Q: What is the target, and where does the binder sit on it?

A: It is a PDZ domain from rat PDZ domain-containing protein 2. The binder, a helical miniprotein of 73 residues, lies across a site made of strands, a helix and nearby loops. Nothing here is measured in a lab: the structures are predicted, and every effect is judged by computation.

Q: Here is the target sequence: CVEVLKTSAGLGLSLDGGKSSVSGEGPLVIKRVYKGGAAERAGTIEAGDEILAINGKPLVGLVHFDAWNIMKSVPEGPVQLVIRKH

And here is the starting binder: SEEEEELEDIVISFFKYLKNRGVNAKEARREYERFIRQFRKAAKGDDKRIVRRIIRLAERIFKRFMRYLRKNQ

Predicted starting complex, target first:
């Protein structure tokens, strides 16, 4: 479990979920960790890692939009992410 | 921009999802209208010019997607 301090600029990462896969419903994968962003400052999150949950809410099995919507709705401040290292 | 890229990725991913499901035109329209409603709500905090541009992109992709569905069904 990784803590990220979400700012008004967000979590500082982008996702790829099913965009490059055959099914379009593959696991949510971190596509990029933005330089100078919250995820980079947390220091343990890398492109290629899978994101499984946010603040205890599972993201597994969700389409990209649904997961994005959930992540967008999380308040600024400490956010707990469950990450699976590739 | 990072904001624009993220929003574009969401739209593209939505249409990939619909295509992979093999939806018909009626289902596609229903899902698209729901998606746009939810997308506008979720994007309230984003730059309005960027959001407007992305909505226009989504509309263009939707028209092409509907043409694709008519041709292949």
């Amino acid at each position: 479990c990784v803590e990220v301090l979400k700012t008004s600029a967000g979590l500082g990462l982008s996702l790829d979920g099913g965009k490059s896969s055959v099914s379009g419903e593959g696991p949510l994968v971190i596509k990029r960790v933005y330089k100078g962003g919250a995820a980079e400052r947390a220091g343990t999150i890398e492109a290629g890692d899978e994101i499984l949950a946010i603040n205890g809410k599972p993201l597994v099995g969700l389409v990209h939009f649904d997961a994005w919507n959930i992540m967008k709705s999380v308040p600024e401040g400490p956010v707990q992410l469950v990450i699976r290292k590739h | 921009s990072e904001e624009e890229e993220e929003l574009e990725d969401i739209v593209i991913s939505f249409f990939k999802y619909l295509k992979n499901r093999g939806v018909n035109a009626k289902e596609a329209r229903r899902e698209y209208e729901r998606f746009i409603r939810q997308f506008r709500k979720a994007a309230k905090g984003d730059d309005k010019r960027i959001v407007r541009r992305i909505i226009r992109l989504a509309e263009r992709i939707f028209k092409r997607f509907m043409r694709y569905l008519r041709k292949n069904q």

What touches what?

A: On the binder's first helix, E5 and D9 form salt bridges with target K31, and E5 also pairs with target R32. Binder L7 and I10, along with F35, Q38, F39 and A42 from the second helix, cover an aromatic patch formed by target H64, F65 and W68.

Q: What is the predicted binding consequence of I10H?

A: Decline. Binder I10 rests against target H64, F65 and W68, whereas the histidine variant cannot be placed with confidence. A polar ring probably suits this patch less well than an aliphatic side chain. The start remains the working design.

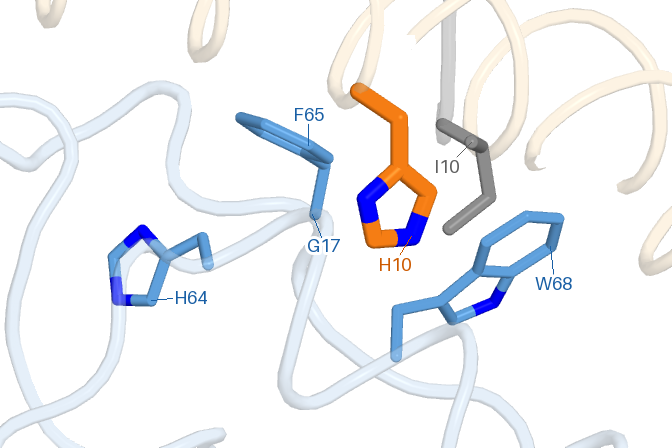
I10H beside target H64, F65 and W68, with the old side chain gray, the new one orange and target residues blue. Only one of the repeated predictions is pictured each time, with dashes for its possible hydrogen bonds; only those that persist from model to model count as bonds in the text.

Q: What does Q38R do to the predicted affinity?

A: Raises it. Binder Q38 lies against target F65. Arginine preserves that contact and adds a salt bridge to target D66, so its long stem and charged tip both appear useful. Q38R joins the working design.

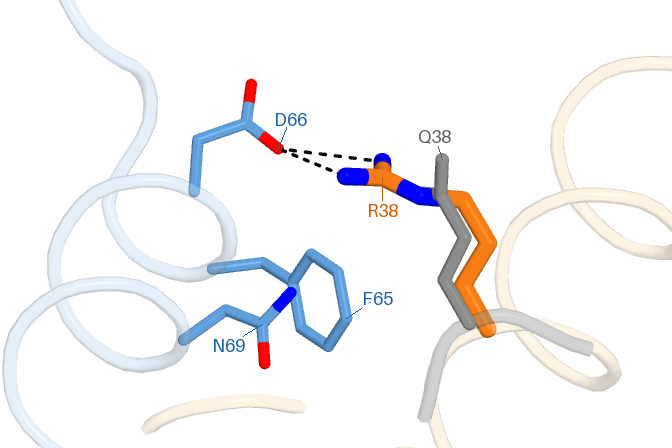
Q38R with target F65, D66 and N69.

Q: Is the I10V variant modelled as a stronger binder than the working design, or a weaker one?

A: Neither; it is predicted to bind about equally. Valine, one carbon smaller, loses target H64 but still reaches F65 and W68, which seems to be enough. The working design keeps I10.

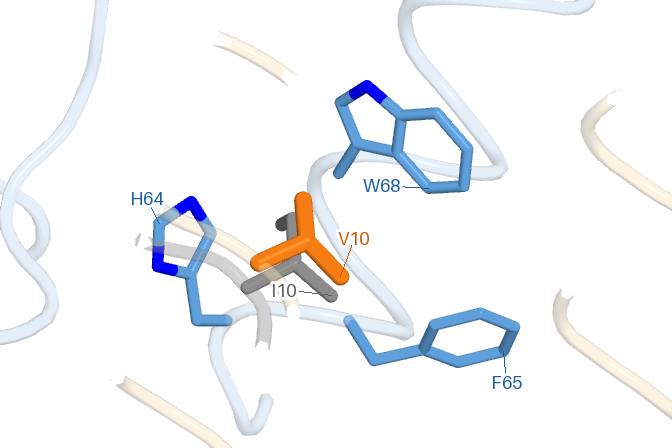
I10V with target H64, F65 and W68.

Q: What verdict describes the expected effect of I10Y on binding?

A: Decline. Tyrosine retains target H64 and F65 but gives up W68. The binder also shifts, and its F35 comes away from target F65. The ring may be too bulky for the space isoleucine fills, and it is not adopted.

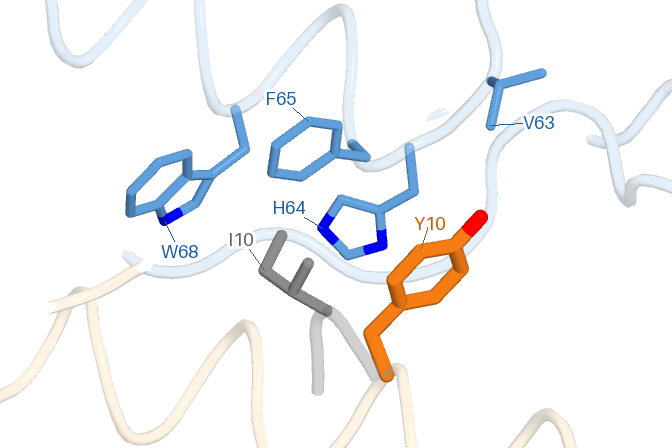
I10Y with target V63, H64, F65 and W68.

Q: What does L7P+F39D do to the computed affinity?

A: Lowers it sharply. In the working design, binder L7 contacts target W68 and binder F39 contacts target F65; the variant has no reliable placement. Proline could disrupt the first helix, and aspartate would bring charge to a hydrophobic surface. Their effects cannot be separated, and both are dropped.

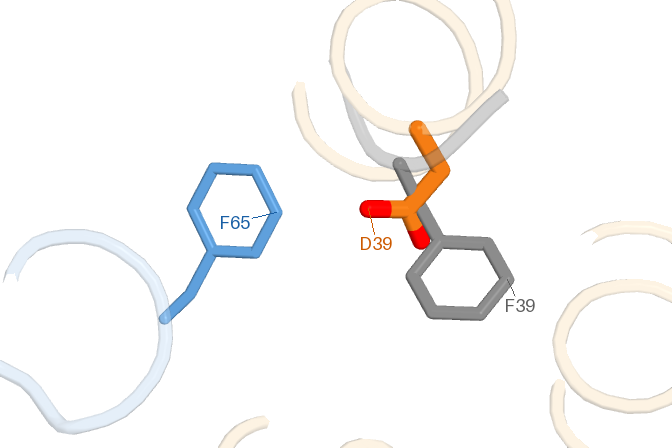
F39D near target F65, with the variant overlaid on the earlier design's pose.

Q: Is E6W predicted to make a stronger binder or a weaker one?

A: A weaker one. Binder E6, on the first helix, leans on target W68 and hydrogen-bonds to it. Tryptophan touches target L15, L28, A67, W68 and M71, but with the binder docked differently. That packing apparently does not make up for the original arrangement, so E6 stays.

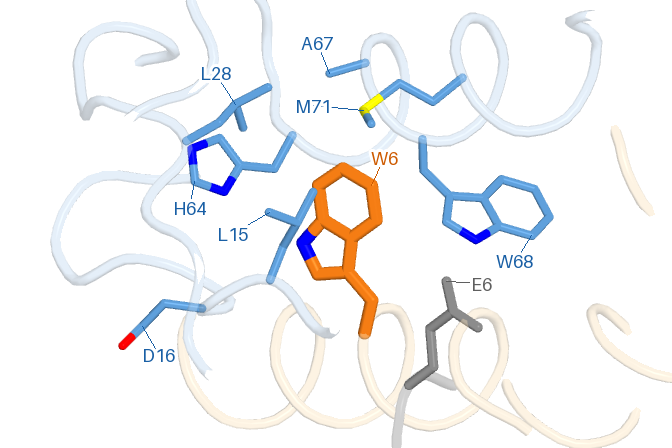
E6W among target L15, L28, A67, W68 and M71.

Q: What is the modelled binding consequence of E5Q?

A: Decline. Binder E5's salt bridges to target K31 and R32 give way to a hydrogen bond with R32. Glutamine is similar in size but neutral, which suggests that the negative charge matters. The swap is set aside.

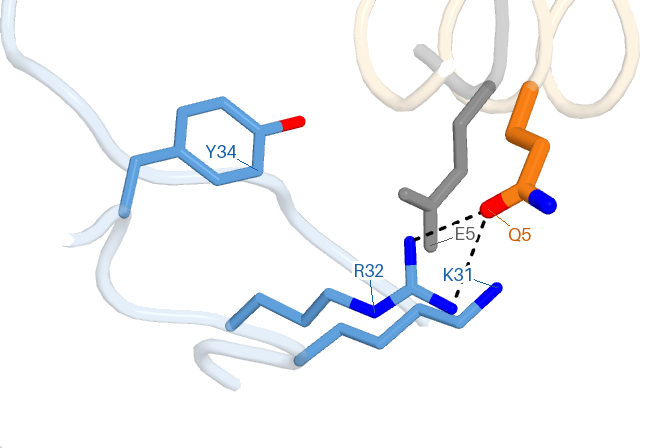
E5Q with target K31, R32 and Y34.

Q: How does L7E+R38K change the predicted affinity?

A: Lowers it greatly. Beforehand, binder L7 meets target W68, and binder R38 engages target F65 and D66. Afterward the docking is too uncertain to read. Glutamate may be a poor neighbor for the tryptophan, and lysine may not reproduce arginine's contacts, but neither swap can be singled out. Neither is kept.

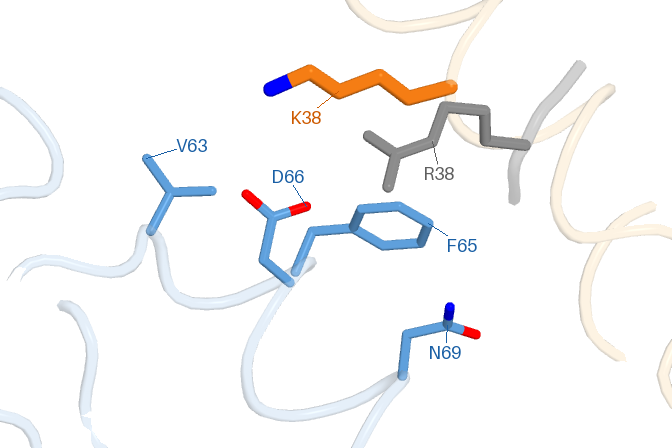
R38K with target V63, F65, D66 and N69.

Q: Should the A43S variant be expected to bind more strongly or more weakly?

A: Neither; predicted binding is about the same. At this position on the binder's second helix, alanine and serine both just graze target K72, so little seems to be at stake. A43 remains.

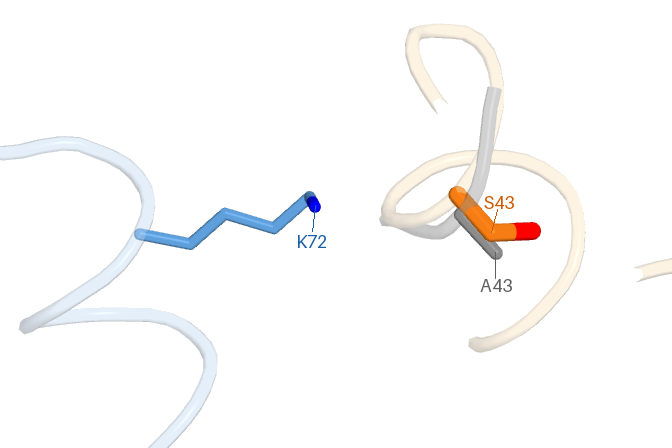
A43S near target K72.

Q: Which word sums up the predicted effect of S13V on binding?

A: Decline, and a large one. Binder S13, on the first helix, sits against target H64 and hydrogen-bonds to it. With valine, no dependable binding arrangement emerges. Its branched side chain cannot form that bond and may crowd a polar spot. It is not carried forward.

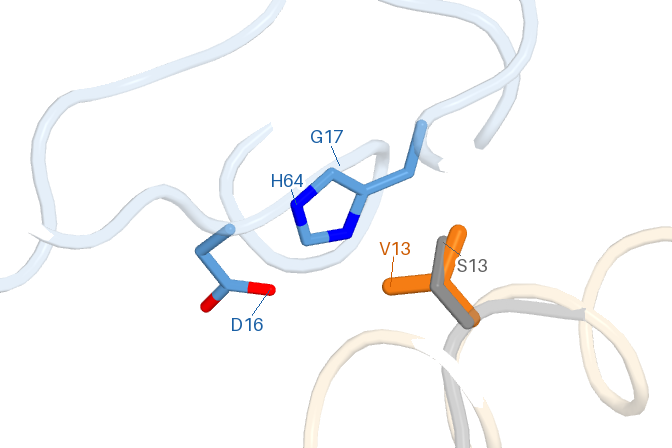
S13V near target D16, G17 and H64, with the variant overlaid on the earlier design's pose.

Q: What does I10V+S13N do to the modelled affinity?

A: Raises it. Binder V10 here covers target H64, F65 and W68, as isoleucine does. Binder N13 still rests on target H64, but trades serine's hydrogen bond there for bonds to target D16 and the backbone of G17. Elsewhere, binder E5 and D9 gain hydrogen bonds to target S14, and binder K16 forms a salt bridge with target D16, while binder F39 leaves target F65. Because I10V alone changes little, asparagine's longer polar reach is the likelier cause. Both swaps enter the working design.

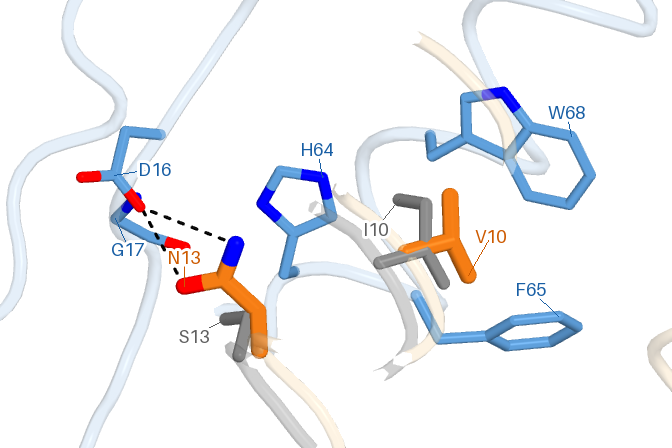
I10V+S13N with target D16, G17, H64, F65 and W68.

Q: Does E2Q give a stronger or a weaker predicted binder?

A: Neither; the two come out about level. Binder E2, at the start of the first helix, lies against target Y34. Glutamine does too, and adds a hydrogen bond to the backbone of target A9 without evident benefit. E2 is retained.

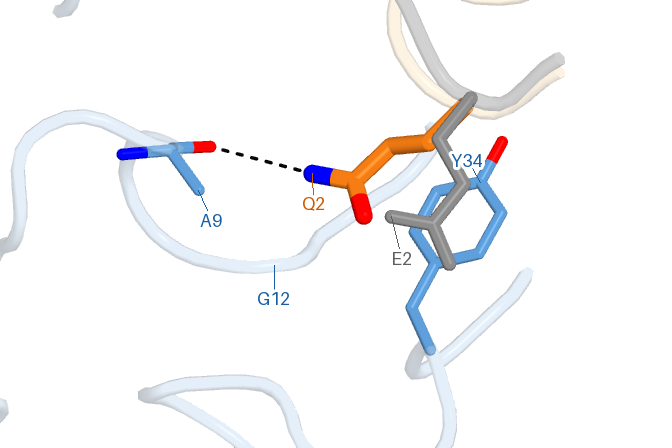
E2Q with target A9, G12 and Y34.

Q: What is the computed binding consequence of E5R?

A: Decline. Binder E5 has salt bridges to target K31 and R32 and hydrogen bonds to target S14 and Y34. Arginine loses these and puts its positive charge against target R32, probably causing repulsion. Binder D9, V10 and N13 also lose their respective links to target S14, H64 and D16. Glutamate stays.

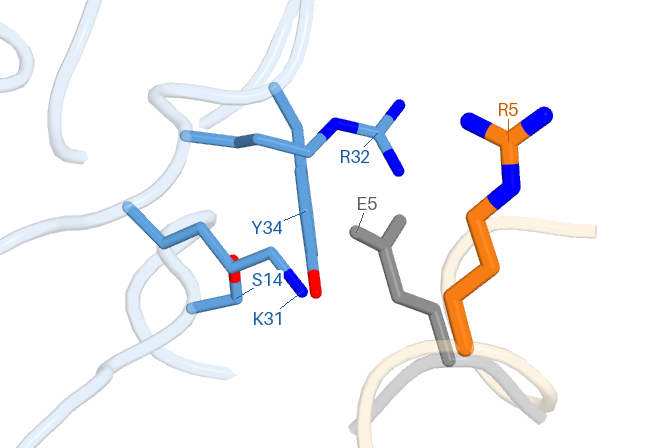
E5R with target S14, K31, R32 and Y34.

Q: What does R21E do to the expected affinity?

A: Raises it. Binder R21, late in the first helix, only brushes target V22. Glutamate settles against target S21 and hydrogen-bonds to its side chain and backbone, while binder N20 gains a hydrogen bond to target S20 and contact with V22. This hold on the loop seems to outweigh losses farther along: binder E5 gives up its salt bridge to target K31 and hydrogen bond to Y34, and binder E6 its packing against target W68. R21E joins the working design.

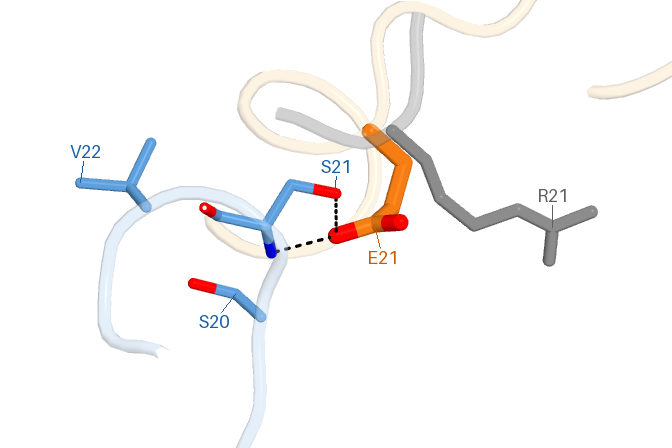
R21E with target S20, S21 and V22.

Q: Is E2P+Y17S modelled as a stronger binder or a weaker one?

A: A much weaker one. Binder P2 preserves E2's contacts with target Y34. Binder Y17 lies across target S20 and V63, whereas serine scarcely reaches target K19. Binder E21 loses its hydrogen bonds to target S21, binder V10 exchanges target F65 for H64, and binder E6 regains packing on target W68. Losing the tyrosine plausibly loosens the hold on the loop, but proline may contribute too. Both swaps are discarded.

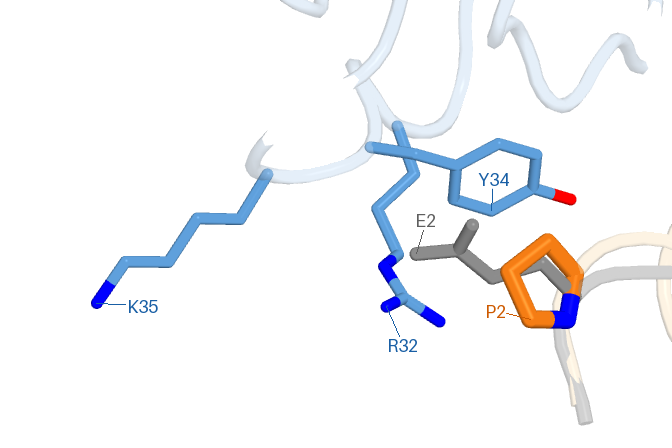
E2P with target R32, Y34 and K35.

Q: What verdict fits the predicted binding effect of E2L+E6M?

A: Decline, a steep one. Binder L2 touches target G12 and Y34 but lacks E2's backbone hydrogen bond to Y34. Binder M6 loses E6's hydrogen bond to target W68 and merely skims target A9 and L13. Either loss could matter, and the working design is unchanged.

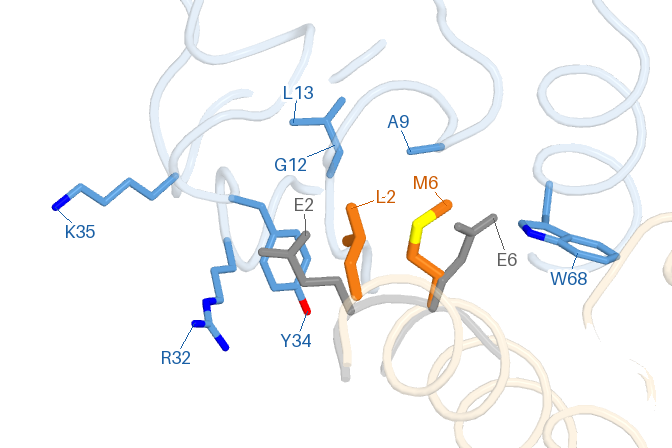
E2L+E6M with target A9, G12, L13, Y34 and W68.

Q: Which design comes out best overall?

A: The one carrying I10V+S13N+R21E+Q38R, which has a confidently modelled interface and is predicted to bind far better than the start. Its sequence is: SEEEEELEDVVINFFKYLKNEGVNAKEARREYERFIRRFRKAAKGDDKRIVRRIIRLAERIFKRFMRYLRKNQ

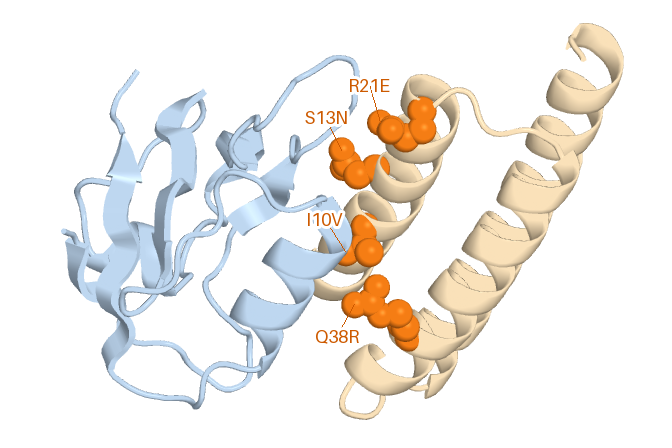
The whole final complex, with the target pale blue, the binder pale orange and the side chains of I10V+S13N+R21E+Q38R as orange spheres.

Q: What does this target want from a binder?

A: The predictions favor a hydrophobic center with well-matched polar edges. Binder position 10 suits isoleucine or valine, with L7, F35, F39 and A42 helping to cover target F65 and W68. Around that center, they favor glutamate at binder position 5 facing target R32, glutamate at 6 bonding to target W68, and arginine at 38 facing target D66. Asparagine at binder position 13 reaches target D16 and G17, and glutamate at 21 engages target S21, with binder Y17 and N20 on the same target loop.

They disfavor histidine or tyrosine at binder position 10, valine at 13, tryptophan at 6, and neutralizing or reversing the charge at 5. The pairs L7P+F39D, L7E+R38K, E2P+Y17S and E2L+E6M are also predicted to cost a great deal of affinity, though each swap's share is unresolved.